Target, an HPt domain-containing protein from Nocardioides: MQLPPTPAIAGLDVERLDELRDLDPGNTTYLDRALANFVRNSLEAPAKFREIIADGDAAQLRASAHRLLGSALNLGTVVAVEPLRALEAHADSGTTAGAELLVPAADGALRRGRAQLALYQATYQAMGVDPAHSA

Starting design, a 75-residue minibinder: MDYAEELLKNFEDPEVRKKISLGLAIFYNFNPFDVDPDDEELVEFIAKALGVSKKEAKEFIKGADKLNDYYFKNQ

Folding the sequences together gives this model.
């Protein structure tokens, strides 16, 4: 038995998130854990980026931005994609100089993404407790 | 052939794409600021989530960027 499609949430690819939700019907343990990890990592990210930028480590900035971009893509957090690509692209030029100006946009997008993902998670948790769909 | 290559070879199978999708979501969200491909918690998380051996999970982790590039290029 499949859950219904999630209504649109601005800034999220809910179709992709529904695919992740539906990988093991009735078991969202792994999705729940990936979402919790995103919340933690995205809360830490602005400070981590600023430390890396202050250290002048362009390679680490590029790698960290690349991996957090992968995180956002895979969880359908569309709002965060462009700011994280901008950080990665800046670091690809071989410098961290001026990259600190890009961190506020990434921080704001990640904050919005966390709120949107929390709404998404609450939606499927409500669906997952419906006895008619579970039985 | 390693597990990541096996997944790519079978990409047309919807169940394979779902495994790739879940594994990538776990991988990129584990620790984006310091990746240790031999981290036992990461390896166990992926192994359990995908229903594969620890060896296959390590192969997934090593191939993760390639899988990600292919997945988002070909969807």
């Amino acid at each position: 038995m499949q859950l219904p499609p999630t209504p649109a949430i601005a800034g999220l690819d809910v179709e992709r998130l529904d695919e992740l939700r539906d990988l093991d019907p009735g078991n969202t343990t792994y999705l729940d854990r990936a979402l919790a990890n995103f919340v933690r990592n995205s809360l830490e990210a602005p400070a981590k980026f600023r430390e890396i930028i202050a250290d002048g480590d362009a390679a680490q900035l590029r790698a960290s931005a690349h991996r957090l971009l992968g995180s956002a893509l895979n969880l359908g957090t569309v709002v965060a994609v462009e700011p994280l690509r901008a950080l990665e692209a800046h670091a690809d030029s071989g410098t961290t100089a001026g990259a600190e100006l890009l961190v506020p946009a990434a921080d704001g997008a990640l904050r919005r993404g966390r709120a949107q993902l929390a709404l998404y998670q609450a939606t499927y948790q409500a669906m997952g407790v419906d006895p008619a769909h579970s039985a | 052939m390693d597990y990541a290559e096996e997944l790519l070879k079978n990409f047309e199978d919807p169940e394979v794409r779902k495994k790739i999708s879940l594994g990538l979501a776990i991988f990129y969200n584990f620790n984006p600021f310091d990746v240790d491909p031999d981290d036992e918690e990461l390896v166990e998380f992926i192994a359990k989530a995908l229903g594969v051996s620890k060896k296959e999970a390590k192969e997934f982790i090593k191939g993760a960027d390639k899988l990600n590039d292919y997945y988002f290029k070909n969807q």

The site lay across the target's helices, from R16, L23 and Y30 to a patch around A45 and F49, and along the stretch from S64 to N74. The binder covered it with helix 2, the following loop and parts of helices 3 and 4. All structures and outcomes here are computed predictions, and none was measured in an assay. Mutated residues are always the binder's, and the reference is the best design at each point, initially the starting one.

The first variant combined F33Q and N68S. In the loop, F33 had rested against target A45, K48, F49 and S64, while N68 in helix 4 hydrogen-bonded to target N74. Predicted binding worsened sharply. Q33 made only a hydrogen bond to target K48, and S68 hardly reached its partner. Lost aromatic packing was a likely cost, though the shorter side chain at 68 may have added to it.

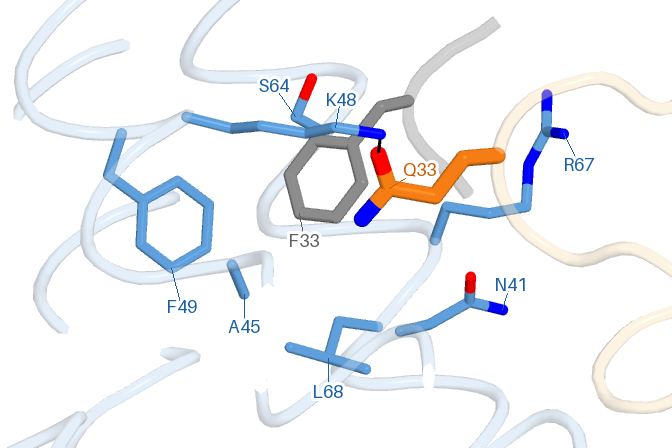
F33Q near target A45, K48, F49 and S64, with the old side chain gray, the new one orange and target residues blue. Throughout, dashed lines are the polar contacts of just the one model drawn; the text counts only contacts that most of the models share.

L22Y and Y28F changed helix 2, where L22 touched target L23 and Y30, and Y28 lay over target R67, G70 and S71. The variant showed a loss of predicted affinity. Both new rings kept the same partners, so their contacts did not explain the result.

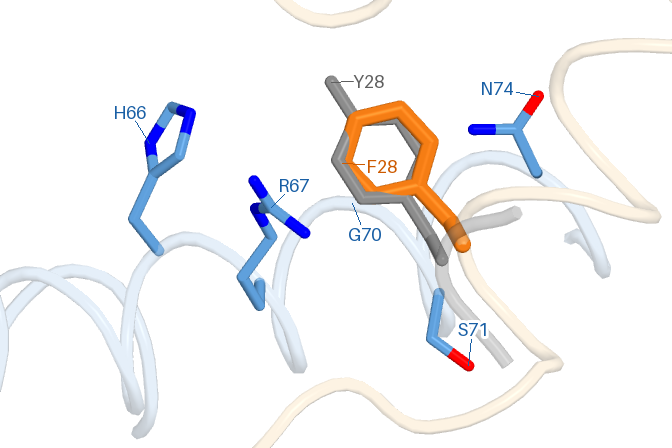
Y28F beside target R67, G70 and S71.

P37D replaced a loop proline that had no lasting contact with the target. As a result, predicted affinity increased, and this variant became the reference. D37 formed a salt bridge with target R67, probably helping by pairing a negative charge with an arginine the binder already packed around.

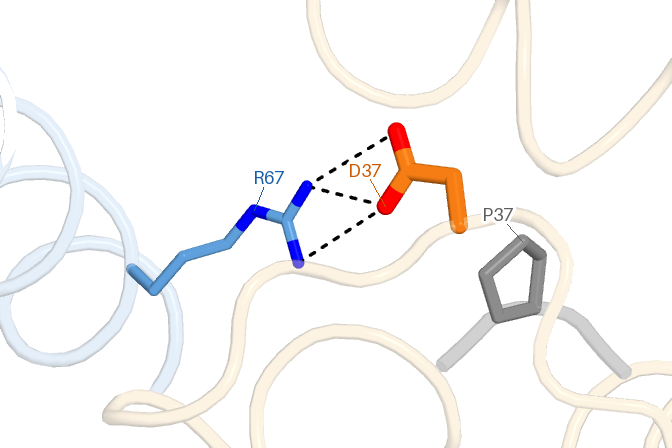
P37D and target R67.

N29Q, D37R and A49E came next. N29 had hydrogen-bonded to target N37, N41 and S71, D37 paired with target R67, and A49 touched target Y30. The prediction placed this variant far below the reference. Q29 only leaned on target A34, R37 found no stable partner, and E49 merely grazed the tyrosine. The lost hydrogen bonds and the charge reversal were both plausible causes.

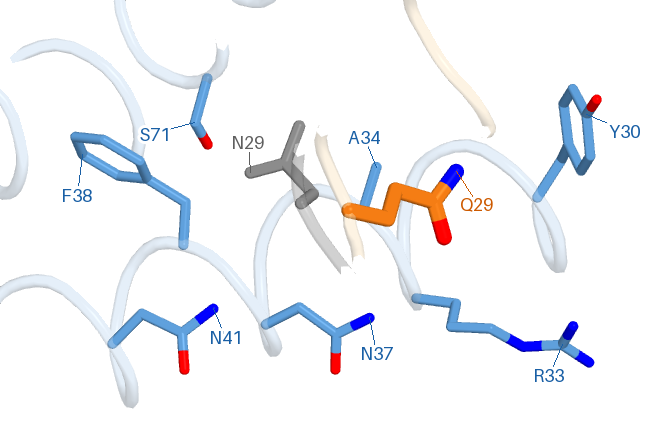
N29Q among target A34, N37, N41 and S71.

S21T, A25D and P32R altered a serine hydrogen-bonded to target R16, an alanine against target L20, and a proline among target N41, R67 and L68. Modelled binding became much worse. T21 lost the hydrogen bonding, and D25 set a charge against the leucine. R32 paired with target E44 but also approached the positive target R40. Any of the three mutations could have outweighed the new salt bridge.

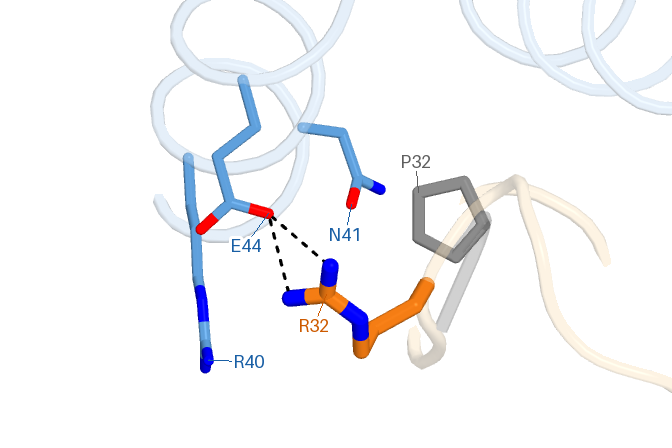
P32R near target R40, N41 and E44, with the old binder laid onto the new pose.

L24T and F45Q replaced a leucine that brushed target N74 and a helix 3 ring that lay against target Y30 and R33. Predicted affinity came out about even, and the reference was kept. T24 hydrogen-bonded to target N74, while Q45 made no consistent contact. A gain may have offset a loss, or neither mattered much.

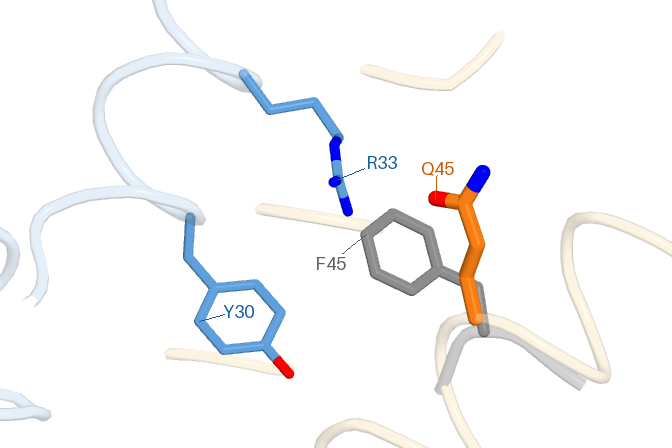
F45Q with target Y30 and R33.

Y28D and V35Y changed two residues that touched target R67, with Y28 also covering target G70 and S71. With these mutations, computed affinity fell steeply. D28 hydrogen-bonded to target S71 and N74 but left the arginine, which Y35 still touched. The salt bridge from binder D37 also disappeared, suggesting that new polar contacts could not repay the disruption around target R67.

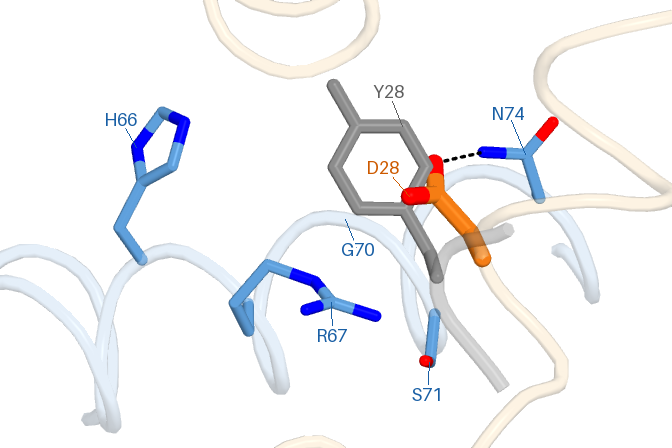
Y28D beside target R67, G70, S71 and N74.

L22F and F33Y enlarged the leucine on target L23 and Y30 and added a hydroxyl to the ring on the target's A45 and F49 patch. The pair was predicted to rank below the reference. F22 kept both partners, but Y33 moved to target N41 and R67, perhaps because the patch could not accommodate a hydroxyl.

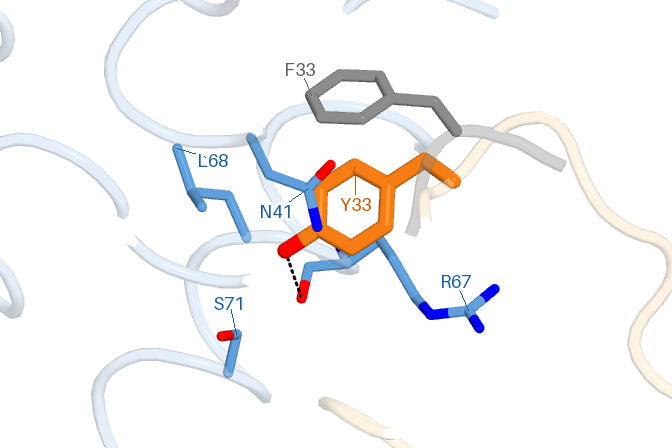
F33Y near target N41, R67 and L68, with the old binder laid onto the new pose.

A25Y and P32H put aromatic rings where alanine had met target L20 and proline had met target N41, R67 and L68. Predicted binding worsened. The binder shifted on the target: Y25 reached target L20, L23 and A34, H32 only skimmed target R40, and binder K18 and L22 lost their packing. Either the tyrosine's bulk or the missing proline could have caused the shift.

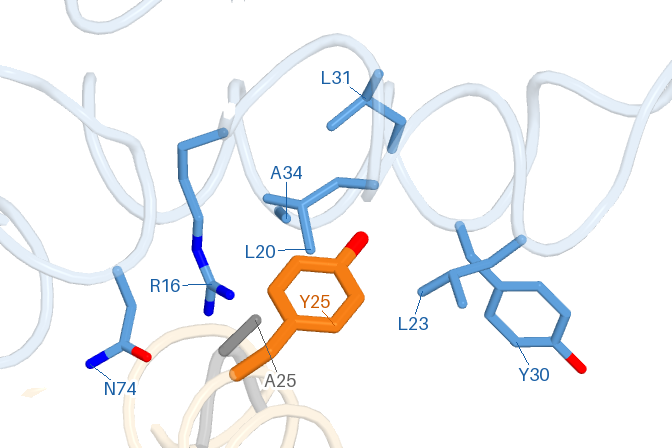
A25Y among target L20, L23 and A34.

V35I and F45L changed the loop valine on target R67 and the phenylalanine on target Y30 and R33. The variant brought a gain in predicted affinity and became the reference, carrying P37D with it. I35 kept the arginine and also reached target A63, while L45 touched only target R33. Isoleucine's extra carbon may have filled a small gap.

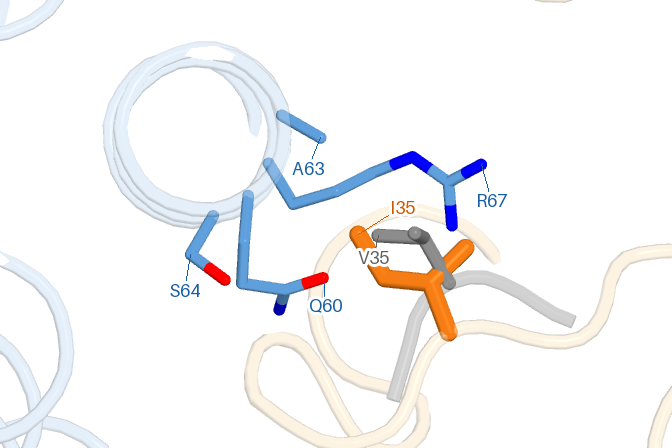
V35I beside target A63 and R67.

L45F alone reverted the leucine that sat against target R33. As a result, predicted affinity decreased. F45 regained target Y30, so the direct contacts did not account for the drop. The comparison did isolate position 45, showing that leucine was favored there when I35 was present.

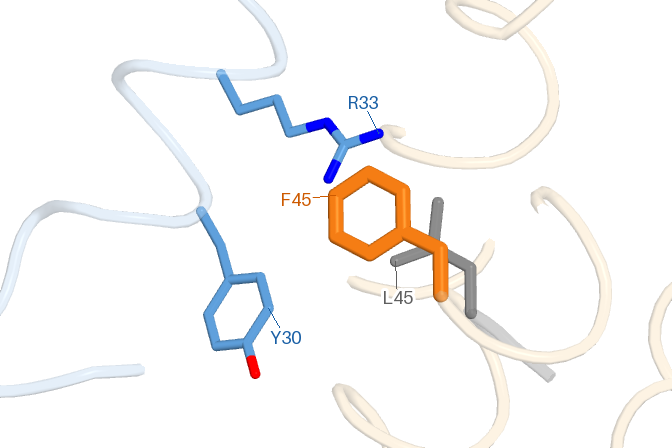
L45F with target Y30 and R33.

L22K, N29S and F72L were made together. L22 had touched target L23 and Y30, N29 had hydrogen-bonded to target N41 and S71, and F72 in helix 4 had spanned target R16, L73 and N74. The calculation put the variant far below the reference. K22 kept its neighbors, S29 bonded to target N37 and N41 but lost target S71, and L72 retained only target L73. A charge in a nonpolar spot and two shortened side chains could all have contributed.

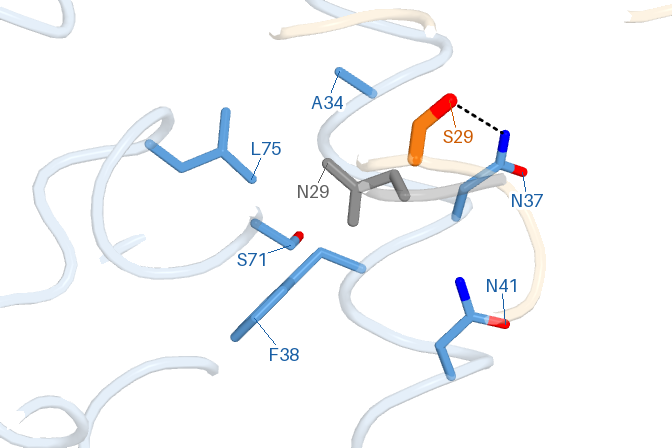
N29S among target A34, N37, N41 and S71.

F33Y and L45F returned as a pair, replacing the ring on target A45, K48, F49 and S64 and the leucine on target R33. Predicted binding worsened greatly. Y33 again left the patch, this time for target N41 and L68, and F45 touched target Y30. The drop exceeded that of L45F alone, which pointed to a cost from the hydroxyl.

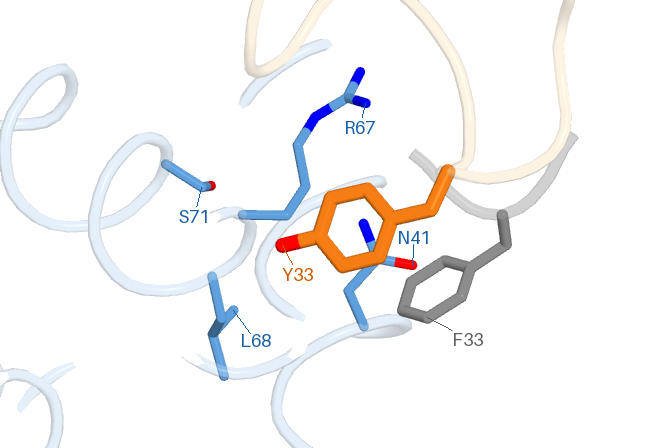
F33Y near target N41 and L68, with the old binder laid onto the new pose.

F27Y and P32S changed a helix 2 ring on target R67 and the proline that touched target N41 and shared a backbone hydrogen bond with target S64. The variant showed a large loss of predicted affinity. Y27 made a backbone hydrogen bond with target R67, S32 disengaged, and binder F33 and I35 lost target F49 and A63, respectively. Proline's rigidity may have held the loop in place, consistent with the earlier variants that replaced it.

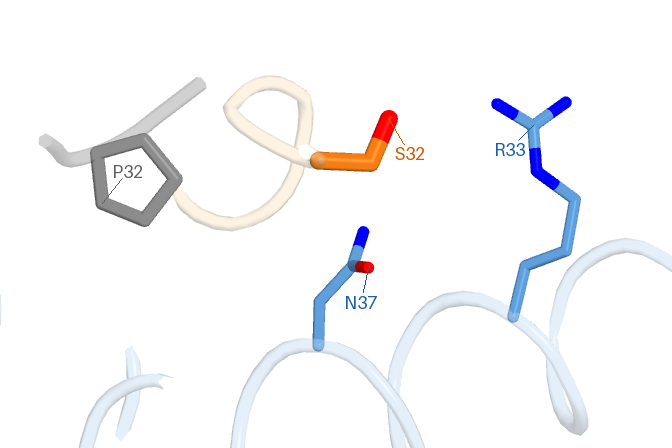
P32S with target R33 and N37, with the old binder laid onto the new pose.

L24G, A25L and Y71F replaced a leucine on target N74, an alanine on target L20, and a helix 4 tyrosine hydrogen-bonded to target R16 and E19. With these mutations, predicted affinity rose, and all three entered the reference. L25 packed against target L20, A34 and L75, G24 scarcely met the target, and F71 lay on target R16 without hydrogen bonds. Leucine plausibly fitted this nonpolar hollow better than charged aspartate or bulky tyrosine had, although no variant isolated it.

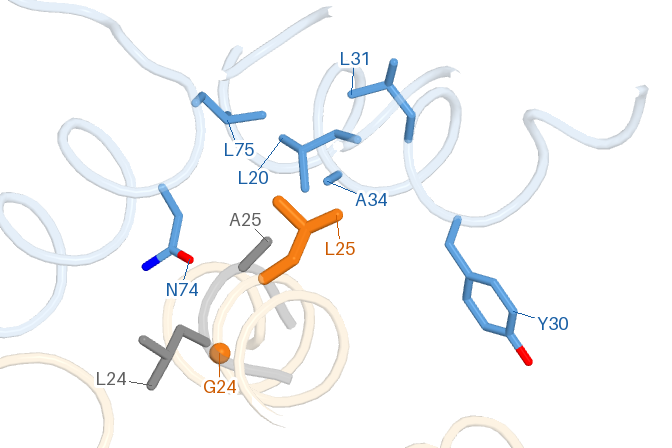
A25L and L24G near target L20, A34, N74 and L75.

Y28G and L45E removed the ring over target R67, G70 and S71 and a leucine now only lightly touching target R33. The prediction placed the variant far below the reference. G28 made just a backbone hydrogen bond with target S71, and E45 formed a salt bridge with target R33. That pairing probably could not offset the lost ring, and glycine may also have loosened helix 2.

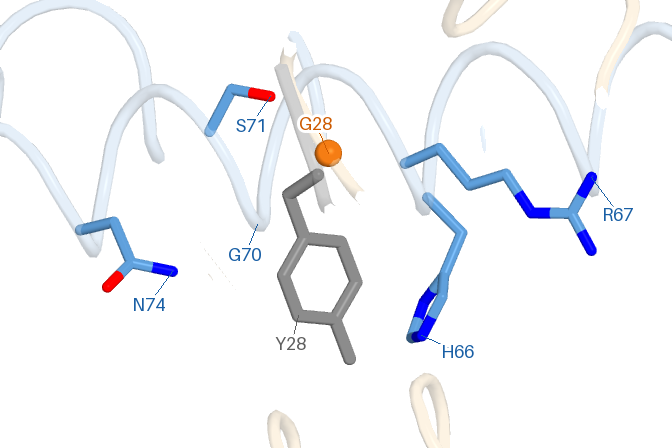
Y28G beside target R67, G70 and S71.

The best design carried L24G, A25L, V35I, P37D, F45L and Y71F. It had a confidently modelled interface and was predicted to bind far better than the start.

Final design: MDYAEELLKNFEDPEVRKKISLGGLIFYNFNPFDIDDDDEELVELIAKALGVSKKEAKEFIKGADKLNDYFFKNQ

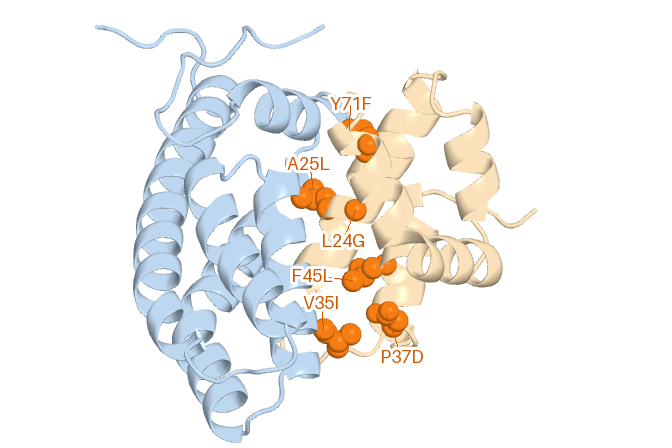
The final complex, with the target pale blue, the binder pale orange and side chains that differ from the start as orange spheres.

For this target, the predictions favored a binder anchored by helix 2 and its following loop. In the helix, that meant leucine at 22 against target L23 and Y30, leucine at 25 among target L20, A34 and L75, tyrosine at 28 over target R67 and G70, and asparagine at 29 bonding to target N41 and S71. In the loop, it meant proline at 32, phenylalanine at 33 on the target's A45 and F49 patch, isoleucine at 35, and aspartate at 37 facing target R67. Farther along the binder, leucine was preferred to phenylalanine at 45, and the best design kept aromatic rings at 71 and 72 against target R16.

The predictions went against variants that put a polar group at 33, replaced P32, resized N29, removed the ring at 28, made 22 aromatic or charged, or placed a positive charge at 37. New hydrogen bonds and salt bridges did not rescue variants that gave up the central packing. Only P37D and L45F were tried as single mutations, so the other preferences remained inferences from combined changes.